Fitting an antibody Fv to a DUF3862 protein

A methionine sits in a loop of our target, a DUF3862 domain-containing protein from Lacticaseibacillus pantheris, offering a greasy side chain among polar neighbours. The starting binder, an antibody Fv, covers this loop and the strands beside it.

Target sequence: MKTDRKNDITLDAYNKITTSTSYDDVNKQLGEPNSINESVFSGTTTLIAVYMNKDMTQFATITFTNNAVSSKTETNLK

Starting Fv: VH: EVQLVQSGAEVKKPGASVKVSCKASGFTFTDGYYHWVRQRPGQGLEWIGWIYPGDGDTMFDPKFQGKARITVDASISTAYLELSRLRSDDTAVYYCSRYILDYWGQGTLVTVSS VL: AVVMTQTPLSLPVTLGQPASISCKSSQSLVASEGATLLNWFQQRPGQSPKRLIYLLYIRDSGVPDRFSGSGSGTDFTLKISRVEAEDLGVYYCWQGMGTPPTFGQGTKLEIK

Predicted structure:
Amino acid sequence: MKTDRKNDITLDAYNKITTSTSYDDVNKQLGEPNSINESVFSGTTTLIAVYMNKDMTQFATITFTNNAVSSKTETNLK
Amino acid sequence: EVQLVQSGAEVKKPGASVKVSCKASGFTFTDGYYHWVRQRPGQGLEWIGWIYPGDGDTMFDPKFQGKARITVDASISTAYLELSRLRSDDTAVYYCSRYILDYWGQGTLVTVSS
Amino acid sequence: AVVMTQTPLSLPVTLGQPASISCKSSQSLVASEGATLLNWFQQRPGQSPKRLIYLLYIRDSGVPDRFSGSGSGTDFTLKISRVEAEDLGVYYCWQGMGTPPTFGQGTKLEIK
Repeated sequence: MKTDRKNDITLDAYNKITTSTSYDDVNKQLGEPNSINESVFSGTTTLIAVYMNKDMTQFATITFTNNAVSSKTETNLK
Repeated sequence: EVQLVQSGAEVKKPGASVKVSCKASGFTFTDGYYHWVRQRPGQGLEWIGWIYPGDGDTMFDPKFQGKARITVDASISTAYLELSRLRSDDTAVYYCSRYILDYWGQGTLVTVSS
Repeated sequence: AVVMTQTPLSLPVTLGQPASISCKSSQSLVASEGATLLNWFQQRPGQSPKRLIYLLYIRDSGVPDRFSGSGSGTDFTLKISRVEAEDLGVYYCWQGMGTPPTFGQGTKLEIK
């Protein structure tokens, strides 16, 4: 019996993430990230979150500046 | 705080089996994959395999196929590595790690000697 | 399987000087766009490995900025701008782009 606590991210779901979407709203859409890195420089908070599929070669990297998506990249999402 | 705590050292004779545990705490156990990595004395790191606790799927480096088995008990947030038909060259420290290898257990020394 | 070849295997250094460690993959680790799953690890004597850098260039929290990762295709580099005594140990690259994931053989950073 299989139990899947997190759905895989589709390319379509990734493409729907827009600039200025909040961290919480991205997580509602993609699930919890598998890795986060947060830094603060000159009052600006940058958070880099990695959202991994079960196939580890498929993932999205989303950067948040002050809690809003500022950039995103994907690798091998379908 | 994220922790991966492994079971203690084991001494085994050739031909025996061993089961090493890796207990996770400080995060949701089923959110990603867990890896096992071998390091023989004086040598580098060798990836053994991983398990995805959400559905129990595993993958192994071909050289460990049939030698290693990886399982989980999600009720106690624990992953296991079982090695069968032990030989002296299975003597090594065995590490568990999570996700994309961001946190590592302390390692478990398995010694195989006659 | 993707073979990761590190050079040099032993790197004697003078404290305060830069160090550079190369990792070459037997196959291109190119994604169409986005990051490459290429990590660097440090193992100090008697300790578990510690991740320093992931996704090619992202430093883990608490890792000094004298460490940097770079590269593309088949050629990847870890640089230490000024080696300190705490940096001594063995460094490994790791790729998760191909199946199975694989480590390089390690580079021992030691005092000359």

Every structure and binding outcome here comes from computation, not measurement. Each variant is built on, and compared with, the best design so far, called the incumbent. Binder residues are marked heavy or light, and all others belong to the target. Numbering runs sequentially along each chain rather than following an antibody scheme.

1. Heavy Y52Q/G54E changes two CDR-H2 residues: heavy Tyr52 rests against the target's Lys54, and heavy Gly54 grazes Thr3. Predicted binding strength is far lower than for the incumbent. No reliable pose emerges, so contacts cannot tell us whether the lost ring or the replaced glycine is responsible.

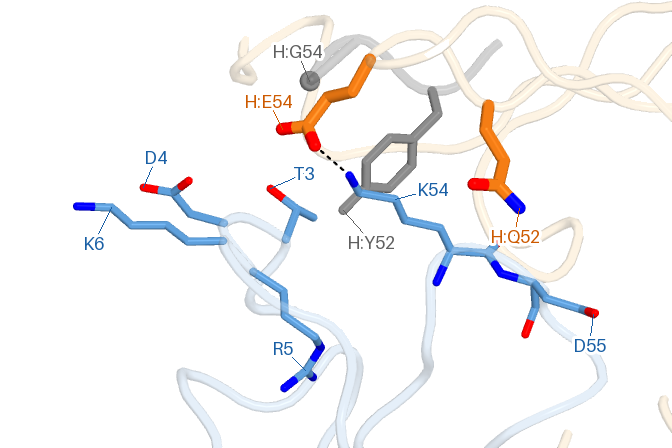
Heavy Y52Q/G54E near Thr3 and Lys54, with old side chains gray, new ones orange and target residues blue. These views use one predicted model apiece and draw its polar contacts as dashes; the text goes by what most predictions agree on, which may be fewer bonds.

2. Heavy D31E/Y33F modifies CDR-H1. The backbone of heavy Asp31 hydrogen-bonds to Asn34, while heavy Tyr33 bonds to the Asn53 backbone and lies against Lys54 and Met56. Modelled affinity falls, and the pose is too uncertain to read. Phenylalanine lacks tyrosine's hydrogen-bonding hydroxyl, but the longer acid could equally be at fault.

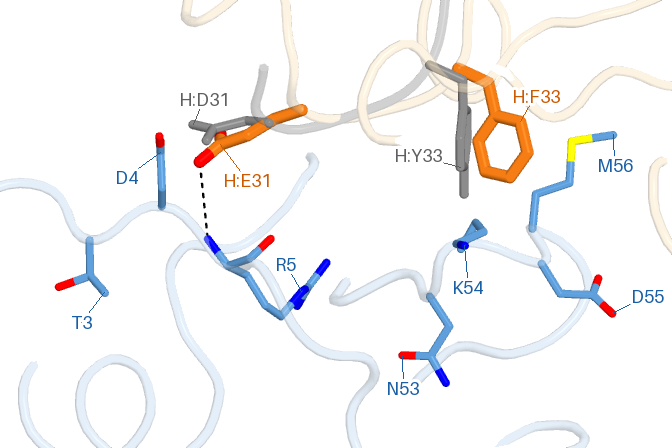
Heavy D31E/Y33F with target residues including Asn53, Lys54 and Met56.

3. Let's talk about light L37N, in CDR-L1, where the leucine nestles against Met52, Met56 and Phe59. It is predicted to help binding greatly, and this variant becomes the incumbent. The asparagine hydrogen-bonds to the Met56 backbone and the pose shifts. Heavy Ile100 reaches Met56, heavy Tyr33 bonds to the Lys54 backbone and light Tyr54 bonds to Ser35, though heavy Asp31 loses its bond to Asn34 and light Trp94 leaves Met56. The amide probably suits this greasy-looking spot because it satisfies a backbone group that leucine cannot.

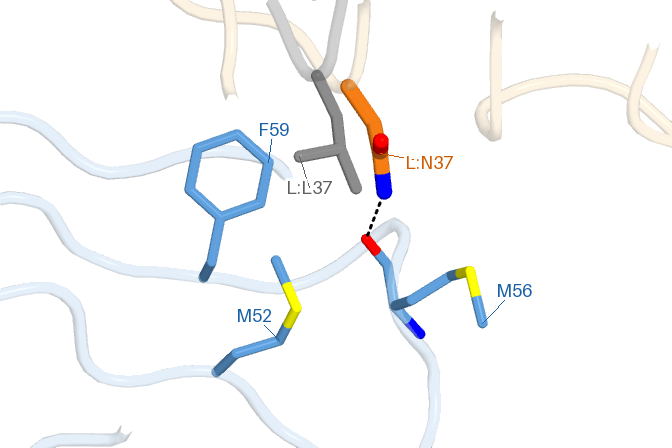
Light L37N beside Met52, Met56 and Phe59.

4. Heavy Y33N comes with light E33D/T36A. The tyrosine bonds to the Lys54 backbone and contacts Lys54 and Met56, while light Glu33 and light Thr36 only brush Glu74 and Phe59, respectively. The computed call is essentially no change, so the incumbent stays. In a shifted pose, heavy Asn33 hardly reaches Met56, and light Asp33 gains a hydrogen bond to Thr75 as light Ala35 loses one. Gains and losses may simply cancel.

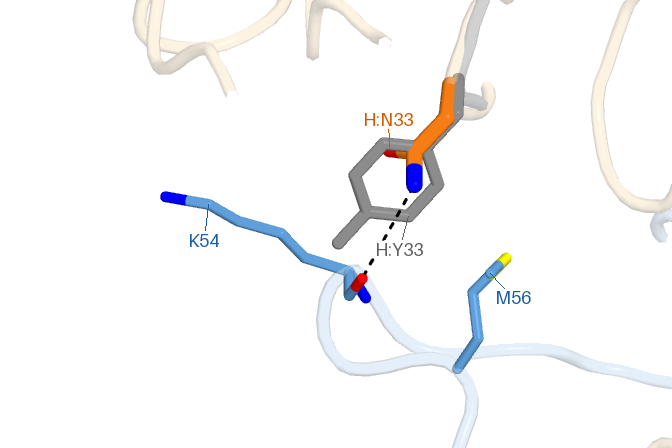
Heavy Y33N near Lys54 and Met56, with the old binder laid onto the new pose.

5. Heavy G32N/Y99F joins light T36A. Heavy Gly32 has no lasting contact, heavy Tyr99 in CDR-H3 touches and hydrogen-bonds to Asn34, and light Thr36 grazes Phe59. The predicted verdict is stabilizing for binding, and all three mutations carry forward. Heavy Asn32 bonds to both the side chain and backbone of Asn34, while heavy Phe99 spreads across Asn34, Ser35, Val50 and Met52. Light Ala36 still just skims Phe59. This looks like a useful division of polar and nonpolar work, although no single mutation can take the credit.

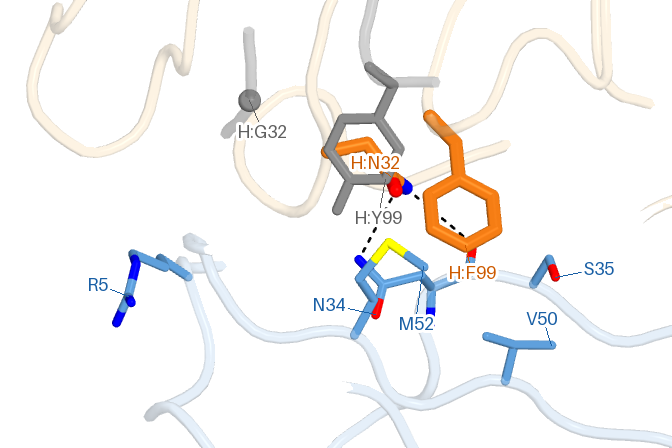
Heavy G32N/Y99F with Asn34, Ser35, Val50 and Met52.

6. Heavy N32G accompanies light L55D/S61T. Heavy Asn32 holds Asn34, while in CDR-L2 light Leu55 covers Val50 and Phe59 and light Ser61 bonds to the Glu38 backbone. Expected binding strength is far below the incumbent's. There is no trustworthy pose, but removing the amide and placing a charge against hydrophobic side chains are both plausible costs.

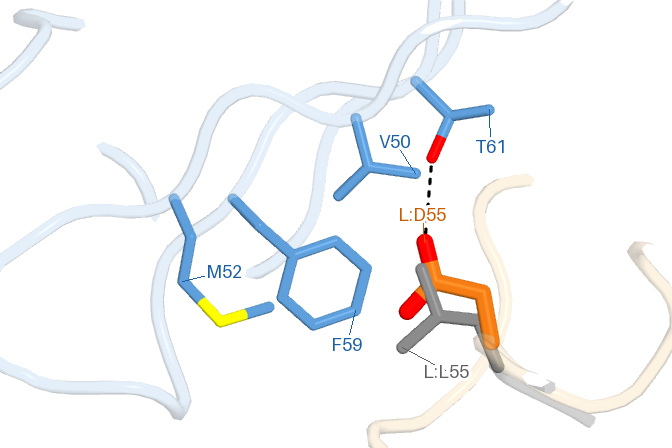
Light L55D near Val50, Met52, Phe59 and Thr61.

7. Light G34E replaces a CDR-L1 glycine that lightly touches Glu74 and Thr75. Predicted affinity holds about steady, and the mutation is not kept. The glutamate only brushes Thr75, suggesting that this edge has room for a side chain but little to offer it.

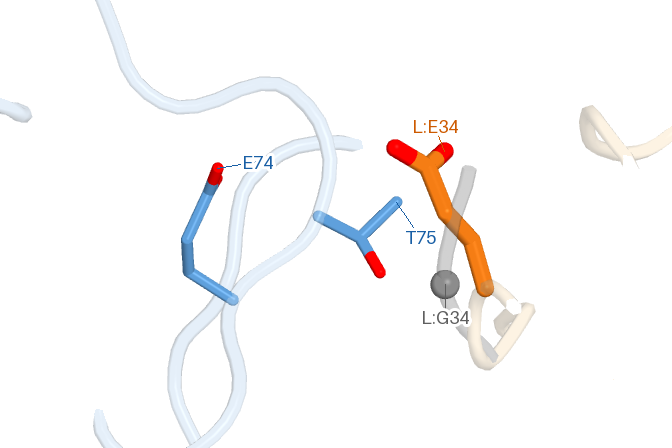
Light G34E beside Glu74 and Thr75.

8. Consider heavy Y33D/F99V. The tyrosine bonds to the Asn53 and Lys54 backbones and leans on Lys54 and Met56; the phenylalanine covers Asn34, Ser35, Val50 and Met52. The pair hurts modelled binding. Heavy Asp33 merely grazes Arg5, heavy Val99 scarcely reaches Met52, and neighbouring hydrogen bonds to Asn34 disappear. Valine may be too short to replace the ring, though the new acid could also contribute.

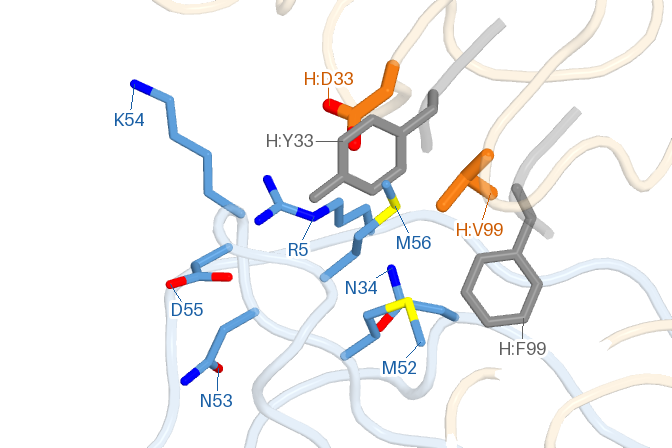
Heavy Y33D/F99V with Arg5, Asn34, Met52, Lys54 and Met56.

9. Heavy Y52F/R98S arrives with light G96H. Heavy Tyr52 lies against Lys54, heavy Arg98 bonds to the Asn34 backbone, and light Gly96 in CDR-L3 skims Met56 and Thr57. The computed call is a large loss. Heavy Phe52 keeps the Lys54 contact and light His96 meets Met56, but heavy Ser98 makes no stable contact. The pose shifts and other bonds to Asn34 break, perhaps from losing the arginine or adding bulk at the glycine.

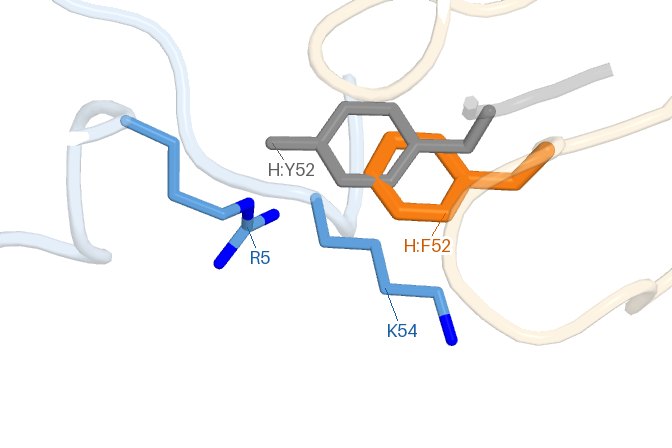
Heavy Y52F near Arg5 and Lys54.

10. Heavy F99S and light M97S replace the ring spanning Asn34, Ser35, Val50 and Met52 and a methionine resting on Thr57. The predicted verdict is strongly destabilizing for binding. Both serines make only glancing contact, and heavy Asp31 and heavy Asn32 lose bonds to Asn34. As with valine, a smaller residue at heavy position 99 seems to leave the strands poorly covered, though neither variant isolates that effect.

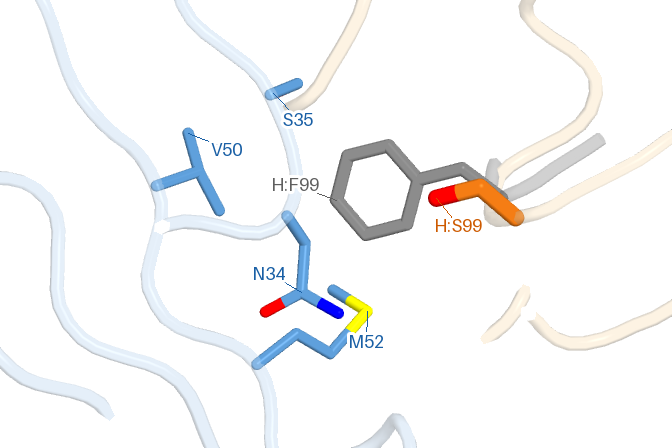
Heavy F99S with Asn34, Ser35, Val50 and Met52.

11. Heavy Y33N returns, now with light A35P. The tyrosine bonds to the Asn53 and Lys54 backbones and contacts Lys54 and Met56; the alanine touches Phe59 and bonds through its backbone to Thr75. Predicted binding strength is higher than for the incumbent, and both mutations are kept. Heavy Asn33 retains the Lys54 backbone bond and light Pro35 the Thr75 bond. Heavy His35 and heavy Ile100 close onto Met56 and light Asn37 onto Phe59, while light Met97 leaves Thr57. Proline may stiffen its loop while the smaller asparagine lets neighbours approach, but their contributions cannot be separated.

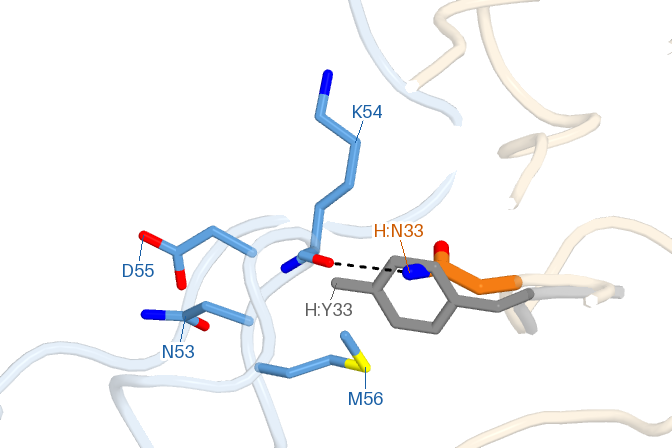
Heavy Y33N beside Asn53, Lys54, Asp55 and Met56.

12. Light R59S alters a CDR-L2 arginine whose backbone bonds to the target's Asn37. Modelled affinity stays roughly level, and the incumbent remains. Serine makes the same bond, which probably explains why the side chain matters little.

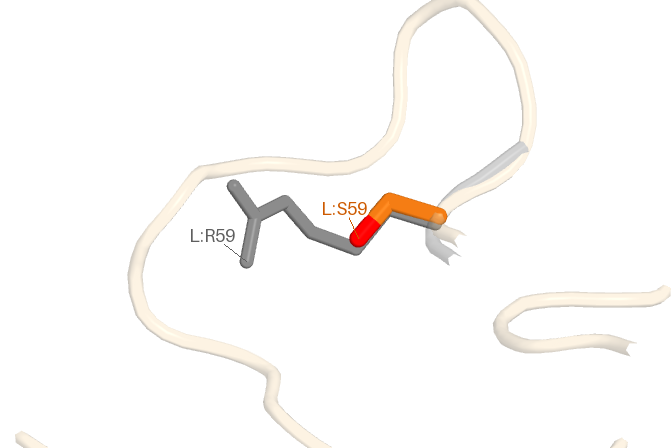
Light R59S, with no target residue close enough to draw.

13. Now take heavy W50E with light G96F. The tryptophan sits against Lys54, and the glycine grazes Asp55, Met56 and Thr57. The pair is predicted to hurt binding badly. In a shifted pose, heavy Glu50 bonds to the Met1 backbone, light Phe96 contacts Met1, Met52 and Met56, and heavy Asp55 and heavy Asp57 form salt bridges with Lys2. These additions apparently cannot repay the lost bonds to Asn34 and Lys54.

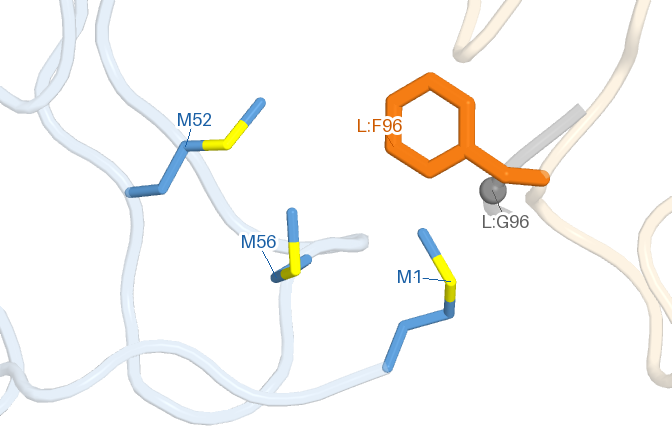
Light G96F among Met1, Met52 and Met56.

14. Light P101F replaces a CDR-L3 proline that just reaches Met56. The computed call is a loss. Despite its size, phenylalanine only brushes Asp55 and Met56. Heavy Trp50 gains contact with both, but CDR-H1 loses hydrogen bonds to Asn34 and Lys54, suggesting that the mutation disturbs how the heavy chain sits.

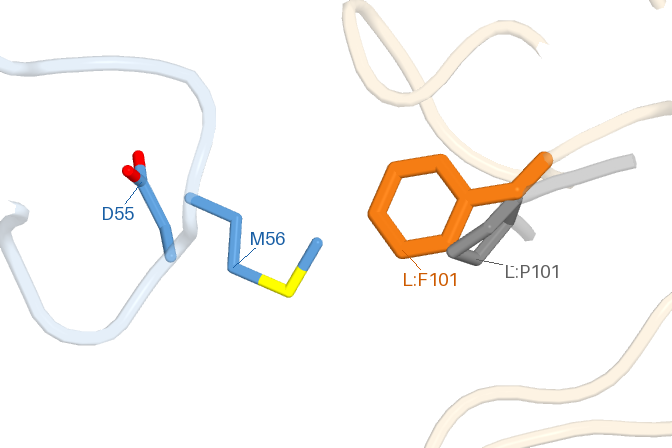
Light P101F near the target's Asp55 and Met56.

15. Heavy I100A is paired with light Y57I. Heavy Ile100 presses on Met52 and Met56, while light Tyr57 skims Thr73. The predicted verdict is sharply destabilizing for binding. Heavy Ala100 hardly reaches Met56, light Ile57 has no persistent contact, and heavy Phe99 loses Val50 as bonds to Asn34 break. Uncovering the methionines is a likely cause, though the light mutation may share the blame.

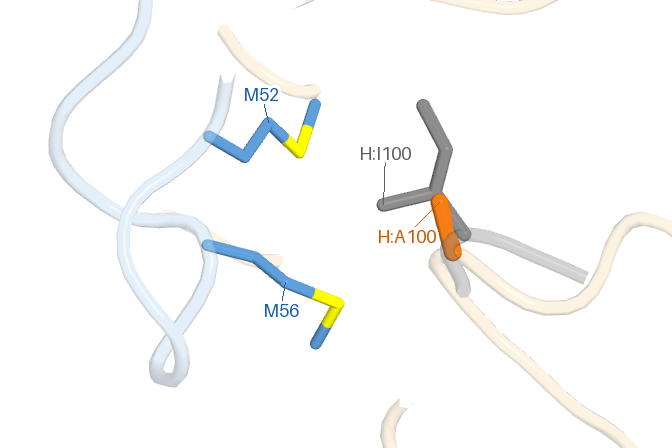
Heavy I100A beside Met52 and Met56.

The best design overall is variant 11, which carries heavy G32N/Y33N/Y99F and light A35P/T36A/L37N. It is predicted to bind far better than the start, with a confidently modelled interface.

Final Fv: VH: EVQLVQSGAEVKKPGASVKVSCKASGFTFTDNNYHWVRQRPGQGLEWIGWIYPGDGDTMFDPKFQGKARITVDASISTAYLELSRLRSDDTAVYYCSRFILDYWGQGTLVTVSS VL: AVVMTQTPLSLPVTLGQPASISCKSSQSLVASEGPANLNWFQQRPGQSPKRLIYLLYIRDSGVPDRFSGSGSGTDFTLKISRVEAEDLGVYYCWQGMGTPPTFGQGTKLEIK

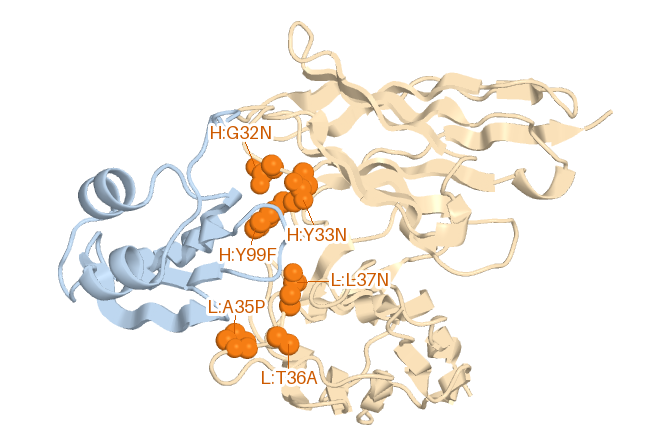
The final complex, with the target pale blue, the binder pale orange and side chains that differ from the start as orange spheres.

So what does this target want? The predictions favor hydrophobic cover over Val50, Met52, Met56 and Phe59, supplied by an aromatic ring at heavy 99 and sizeable aliphatic side chains at heavy 100 and light 55. Around that patch they favor well-placed hydrogen bonds. The clearest case is light Asn37 reaching the Met56 backbone. With less direct support, heavy Asn32 and heavy Arg98 hold Asn34, and heavy Asn33 holds the Lys54 backbone. That lysine's side chain meets rings at heavy 50 and 52 and acids at heavy 55 and 57.

The predictions disfavor phenylalanine at light 101 and, judging from combined mutations, small residues at heavy 99 or 100, an acid at light 55 and bulk at light 96. Above all, they favor covering the hydrophobic patch while keeping the hydrogen bonds to Asn34 and the Met56 loop in place.